# Mutating a minibinder against thiosulfate:glutathione sulfurtransferase

The target was thiosulfate:glutathione sulfurtransferase from the yeast family Saccharomycetaceae. The site considered here comprised its N-terminal helix and nearby helices and loops, with both nonpolar and charged side chains.

Target sequence: MWKAVMNAWNGTESQSKNVSNIQSYSFEDMKRIVGKHDPNVVLVDVREPSEYSIVHIPASINVPYRSHPDAFALDPLEFEKQIGIPKPDSAKELIFYCASGKRGGEAQKVASSHGYSNTSLYPGSMNDWVSHGGDKLDL

Starting binder, 67 residues: PPLSPRERERERERELPEAIQRIIYRAVIFLDTIEDEGIPLSPEETAAALRYNALRDLRRELRRIYQ

All structures and binding outcomes were estimated by computation, and none was measured. Each round was compared with the current lead, the best design so far.

## Round 1: Thr33 to Glu, Glu35 to Thr, Leu41 to Ala

These mutations were predicted to make binding weaker. They moved a negative charge along the binder's first helix and shortened a loop side chain. Neither the starting design nor the variant could be placed reliably on the target, so contacts offered no explanation.

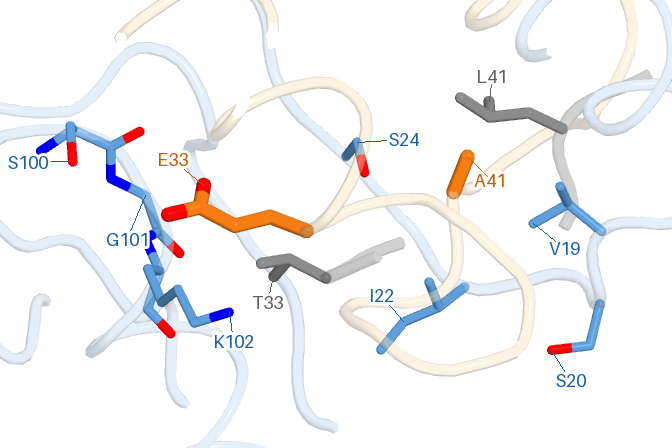
Thr33 to Glu and Leu41 to Ala near target Ile22 and Ser100, with the old binder overlaid on the new pose (old side chains gray, new orange, target residues blue). Throughout, dashed lines are the polar contacts of just the one model drawn; the text follows the consensus of the predictions, so the two can differ.

## Round 2: Arg26 to Phe, Glu35 to Arg

The prediction for this pair was a probable impairment. The first helix traded a positive charge for an aromatic ring and had another charge reversed, but its placement remained uncertain.

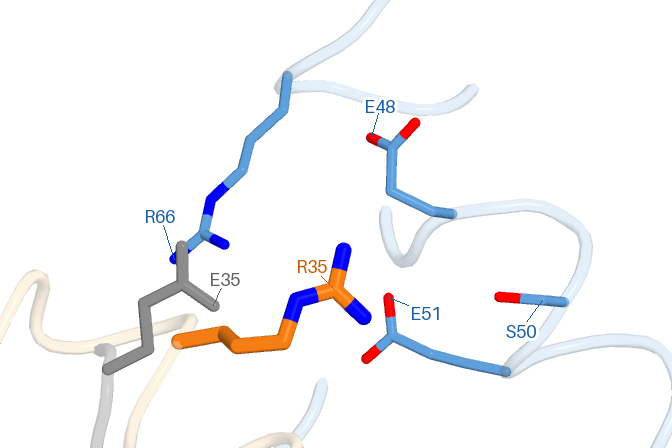
Glu35 to Arg near target Glu48, Glu51 and Arg66.

## Round 3: Ala27 to Ile, Ile34 to Trp, Arg56 to Ile

When these mutations entered the current lead, predicted binding was weakened. Extra nonpolar surface on both binder helices did not produce a well-defined complex.

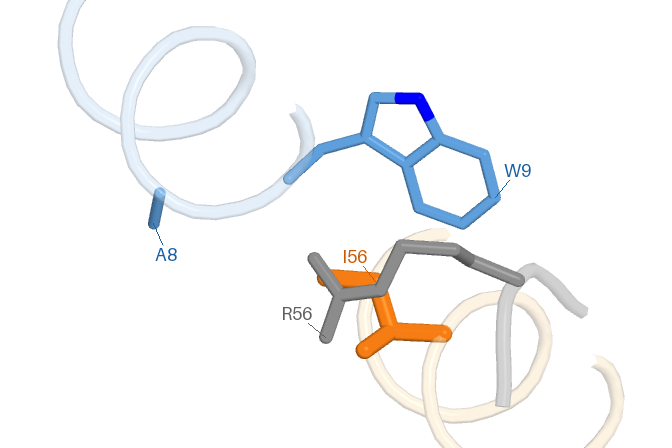
Arg56 to Ile near target Ala8 and Trp9, with the old binder overlaid on the new pose.

## Round 4: Phe30 to Leu, Thr33 to Met, Glu37 to Gln

This set made computed binding weaker. The first helix lost a ring, a hydroxyl and a charge, and no trustworthy structure showed which mattered.

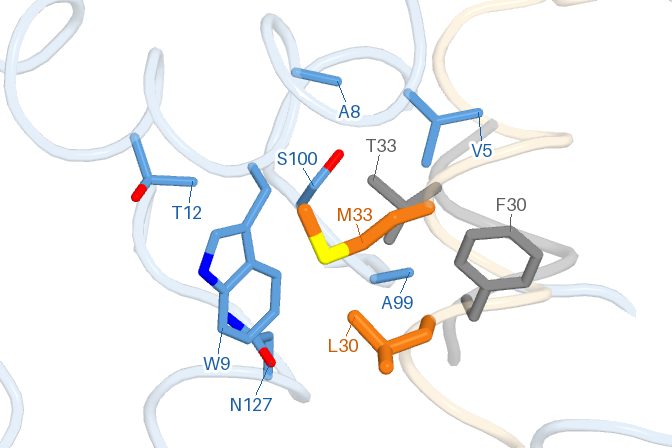
Thr33 to Met and Phe30 to Leu near target Val5, Trp9 and Ser100.

## Round 5: Arg26 to Phe, Asp32 to His

A probable impairment was predicted for these mutations. Rings replaced two charged side chains in the first helix, and the binding geometry stayed unresolved.

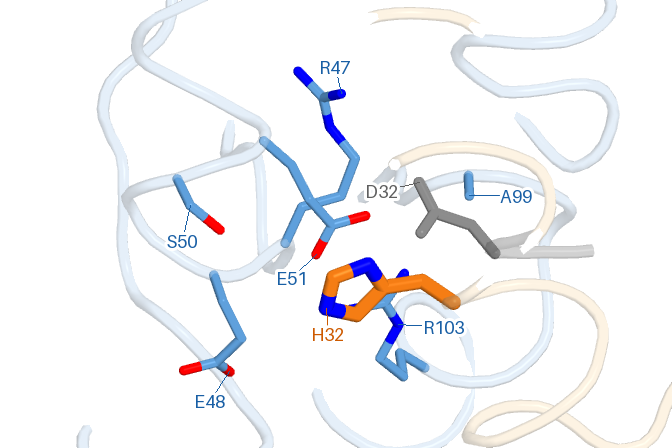
Asp32 to His near target Arg47, Glu51 and Arg103.

## Round 6: Arg26 to Ala, Asp36 to Asn, Leu41 to Ile

With these mutations introduced, modelled binding was weakened. They removed two charges from the first helix and altered a loop side chain's branching, again without a credible placement. The starting design remained the current lead.

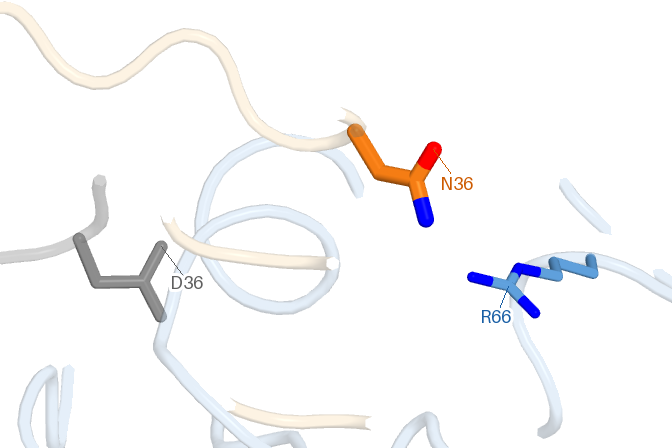
Asp36 to Asn near target Arg66, with the old binder overlaid on the new pose.

## Round 7: Arg26 to Lys, Asp32 to Glu, Leu62 to Arg

These mutations made predicted binding far stronger, and all three were carried forward. The binder now adopted a well-defined position. In its first helix, Lys26 lay against target Trp9, while Glu32 formed a salt bridge with target Arg47 and touched Ala99 and the like-charged Glu51. Arg62, in the second helix, had no consistent target contact.

Lysine's methylene chain can cover an indole ring, and glutamate reaches one carbon farther than aspartate. Either feature might have helped, but no mutation was tested alone.

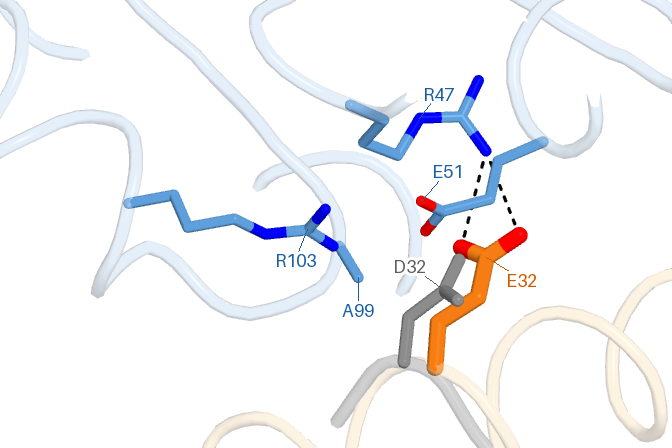
Asp32 to Glu near target Arg47, Glu51, Ala99 and Arg103.

## Round 8: Glu37 to Asn

The computed verdict was a probable large impairment. Glu37, at the end of the binder's first helix, had hydrogen-bonded to target Ser100, whereas the variant could no longer be positioned reliably. The shorter, neutral side chain may have lacked the reach or charge needed to anchor this end.

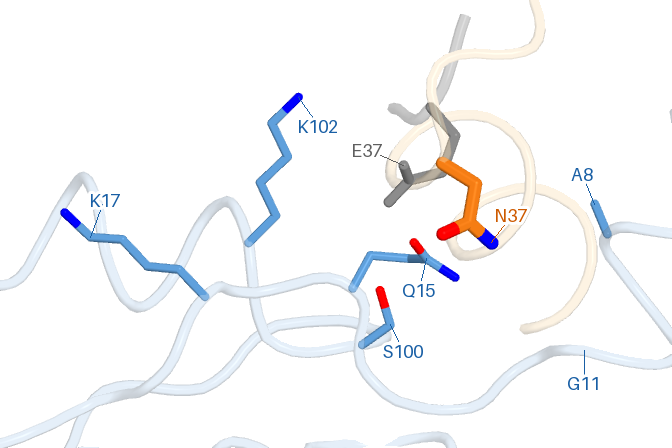
Glu37 to Asn near target Ser100 and Lys102.

## Round 9: Ile24 to Tyr

When Ile24 to Tyr was introduced, predicted binding improved, and the variant became the current lead. The isoleucine had made no persistent target contact, but the longer tyrosine reached from the first helix to target Ile54, plausibly covering nonpolar surface with its ring. Elsewhere, binder Ile29 gained contact with target Ala99, and binder Thr33 lost its hydrogen bond to target Asn127.

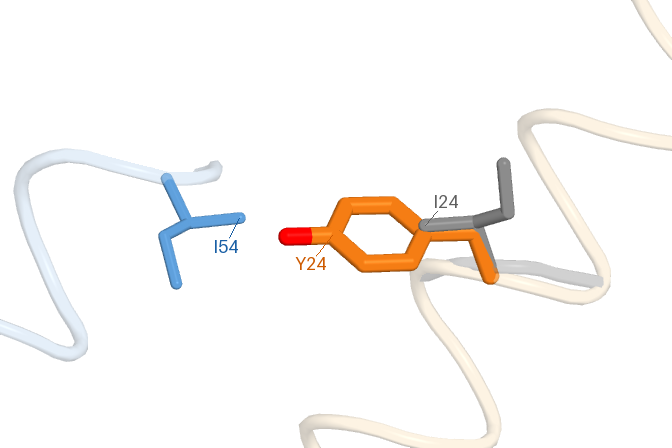
Ile24 to Tyr beside target Ile54.

## Round 10: Lys26 to Arg

This reversion made modelled binding weaker. Both side chains rested against target Trp9, but binder Ile29 lost contact with target Ala99. Since charge was conserved, the bulkier guanidinium group may have altered how the helix sat.

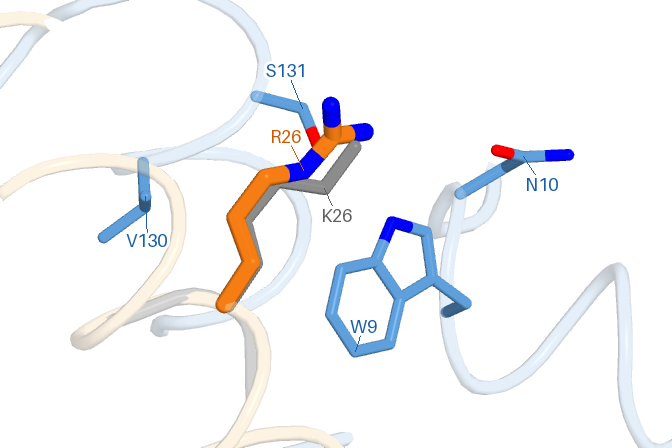
Lys26 to Arg near target Trp9, Asn10 and Val130.

## Round 11: Gln21 to Ala, Arg22 to Glu

A large impairment was the probable result, according to the prediction. In the binder's first helix, Gln21 had lacked a regular partner, while Arg22 had leaned on target Val130. The variant had no dependable placement. Repulsion between the new glutamate and target Asp135 was one possible cause, although the mutations were not separated.

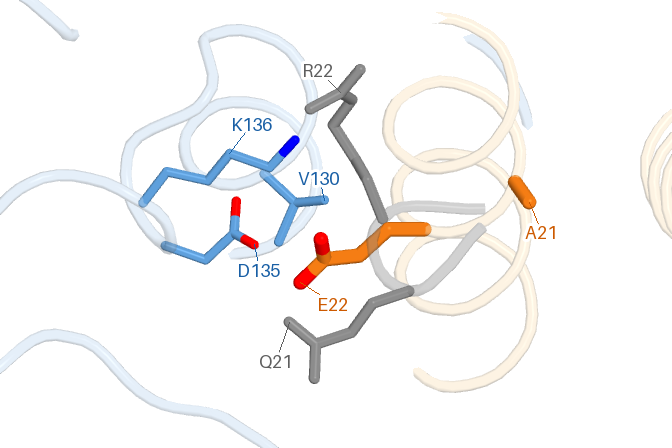
Arg22 to Glu and Gln21 to Ala near target Val130, Asp135 and Lys136, with the variant overlaid on the earlier pose.

## Round 12: Glu35 to Arg, Asn53 to Leu

When this pair entered the current lead, computed binding improved, and both mutations were kept. In the binder's second helix, Asn53 had touched only target Trp9, whereas leucine contacted Trp2, Met6 and Trp9, a patch suited to a nonpolar side chain.

In the first helix, Glu35 to Arg replaced a salt bridge to target Arg66 with contact between like charges. The leucine's packing may have outweighed an electrostatic cost, but only the combination was assessed.

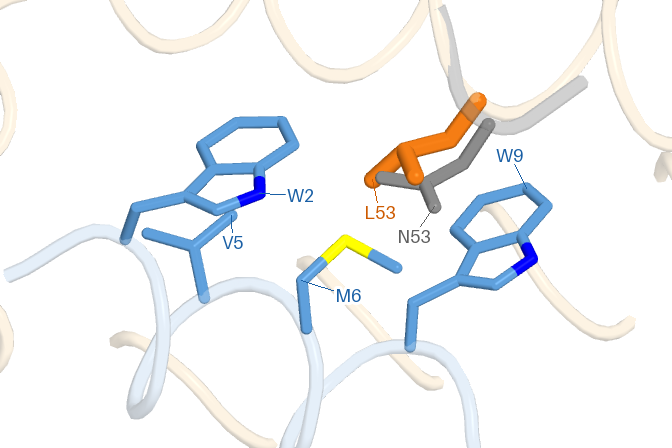
Asn53 to Leu near target Trp2, Val5, Met6 and Trp9.

## Round 13: Phe30 to Leu

This mutation made predicted binding far weaker. Leucine retained phenylalanine's contacts with target Val5, Ala8 and Trp9, but the surrounding interface shifted. Binder Gln21 lost a hydrogen bond it had by then formed with target Lys136, and binder Ile29 and Leu41 parted from target Ala99 and Val5, respectively.

New contacts from binder Glu37 to target Ser100 and binder Ala49 to target Trp2 did not compensate. The broad aromatic ring probably seated the first helix better.

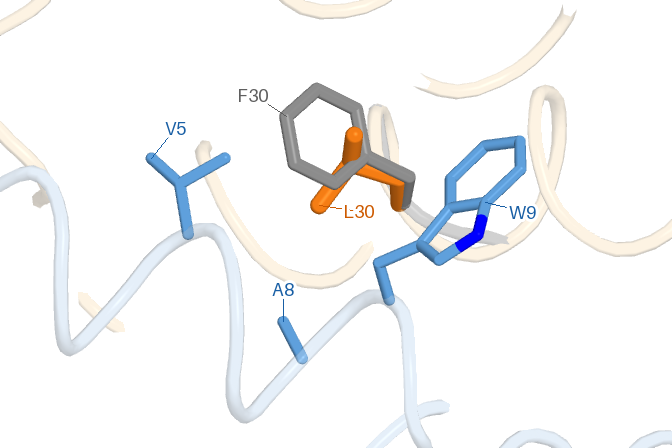
Phe30 to Leu near target Val5, Ala8 and Trp9.

## Round 14: Asp36 to Tyr, Glu37 to Asp, Leu53 to Tyr

The prediction for this set was a probable large impairment. Binder Asp36 had formed salt bridges with target Arg66 and Arg103. Tyrosine touched both, along with target Glu48, but offered no complementary charge. Binder Asp37 engaged target Ser100 and Lys102 more closely than glutamate had and formed a salt bridge with Arg103, while binder Tyr53 kept the leucine's partners.

Farther away, binder Glu18 gained a salt bridge, but Gln21, Arg22 and Ile23 lost target contacts. Removing the Asp36 charge was a plausible, unisolated cause.

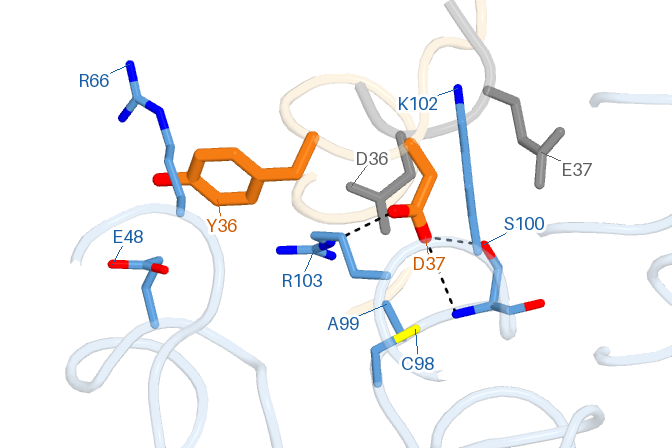
Asp36 to Tyr and Glu37 to Asp near target Arg66, Ser100, Lys102 and Arg103.

## Round 15: Tyr25 to Ser, Ile34 to Val, Leu53 to His

When these mutations were introduced, modelled binding was greatly weakened. Tyr25, in the binder's first helix, had spanned target Ile54, Val55, Val130 and Asp135, while serine reached only Val55. Binder His53 kept target Met6 and Trp9 but lost Trp2, and binder Val34 gave up a marginal contact with target Ala8. Contacts also shifted elsewhere. Reduced nonpolar coverage was a likely explanation, though each mutation's share was unknown.

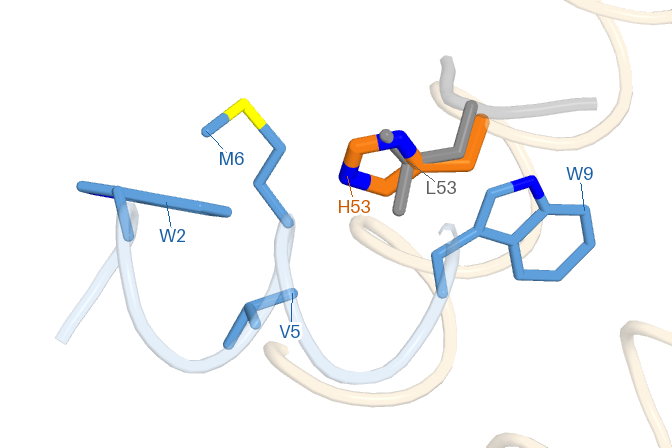
Leu53 to His near target Trp2, Val5, Met6 and Trp9.

## Round 16: Tyr52 to Gln

This mutation made computed binding far weaker. Both side chains reached from the second helix to target Trp2, so the contacts alone did not explain the result. An aromatic ring may have suited the indole better than a flexible amide did.

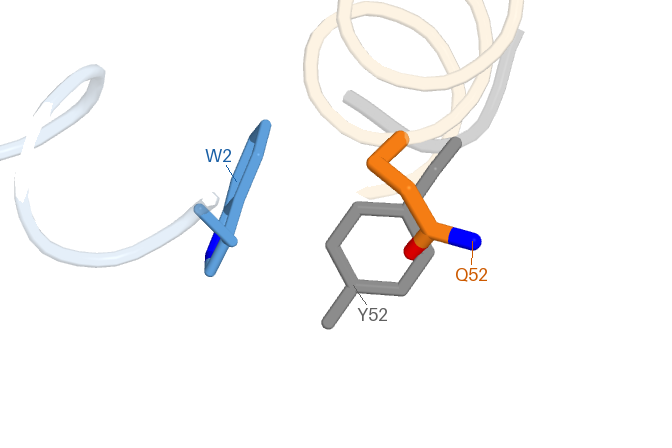
Tyr52 to Gln beside target Trp2.

## The resulting design

The best design came from round 12 and was predicted to bind far better than the start. It carried Ile24 to Tyr, Arg26 to Lys, Asp32 to Glu, Glu35 to Arg, Asn53 to Leu and Leu62 to Arg.

Final sequence: PPLSPRERERERERELPEAIQRIYYKAVIFLETIRDEGIPLSPEETAAALRYLALRDLRRERRRIYQ

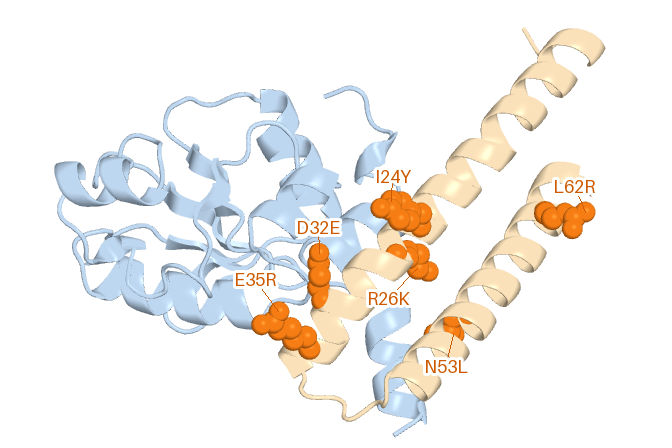
The final complex, with the target pale blue, the binder pale orange and side chains that differ from the start as orange spheres.

## What the predictions favored

Along the target's N-terminal helix, the predictions favored broad nonpolar coverage of Trp2, Val5, Met6 and Trp9. Single mutations supported aromatic rings at binder positions 30 and 52, and lysine over arginine at 26. Leucine at 53 was supported only in combination. Around target Ile54, they favored tyrosine at binder position 24 and, less directly, at 25.

Near target Arg66, Ser100 and Arg103, the preferred binder kept acidic Asp36 and Glu37. Its Glu32, Arg35 and Arg62 arrived with other mutations, so their individual value remained uncertain.

The predictions argued against replacing interface aromatics with smaller or polar side chains, and against asparagine at binder position 37. With less certainty, they also disfavored neutralizing binder Asp36 or reversing the charge of binder Arg22.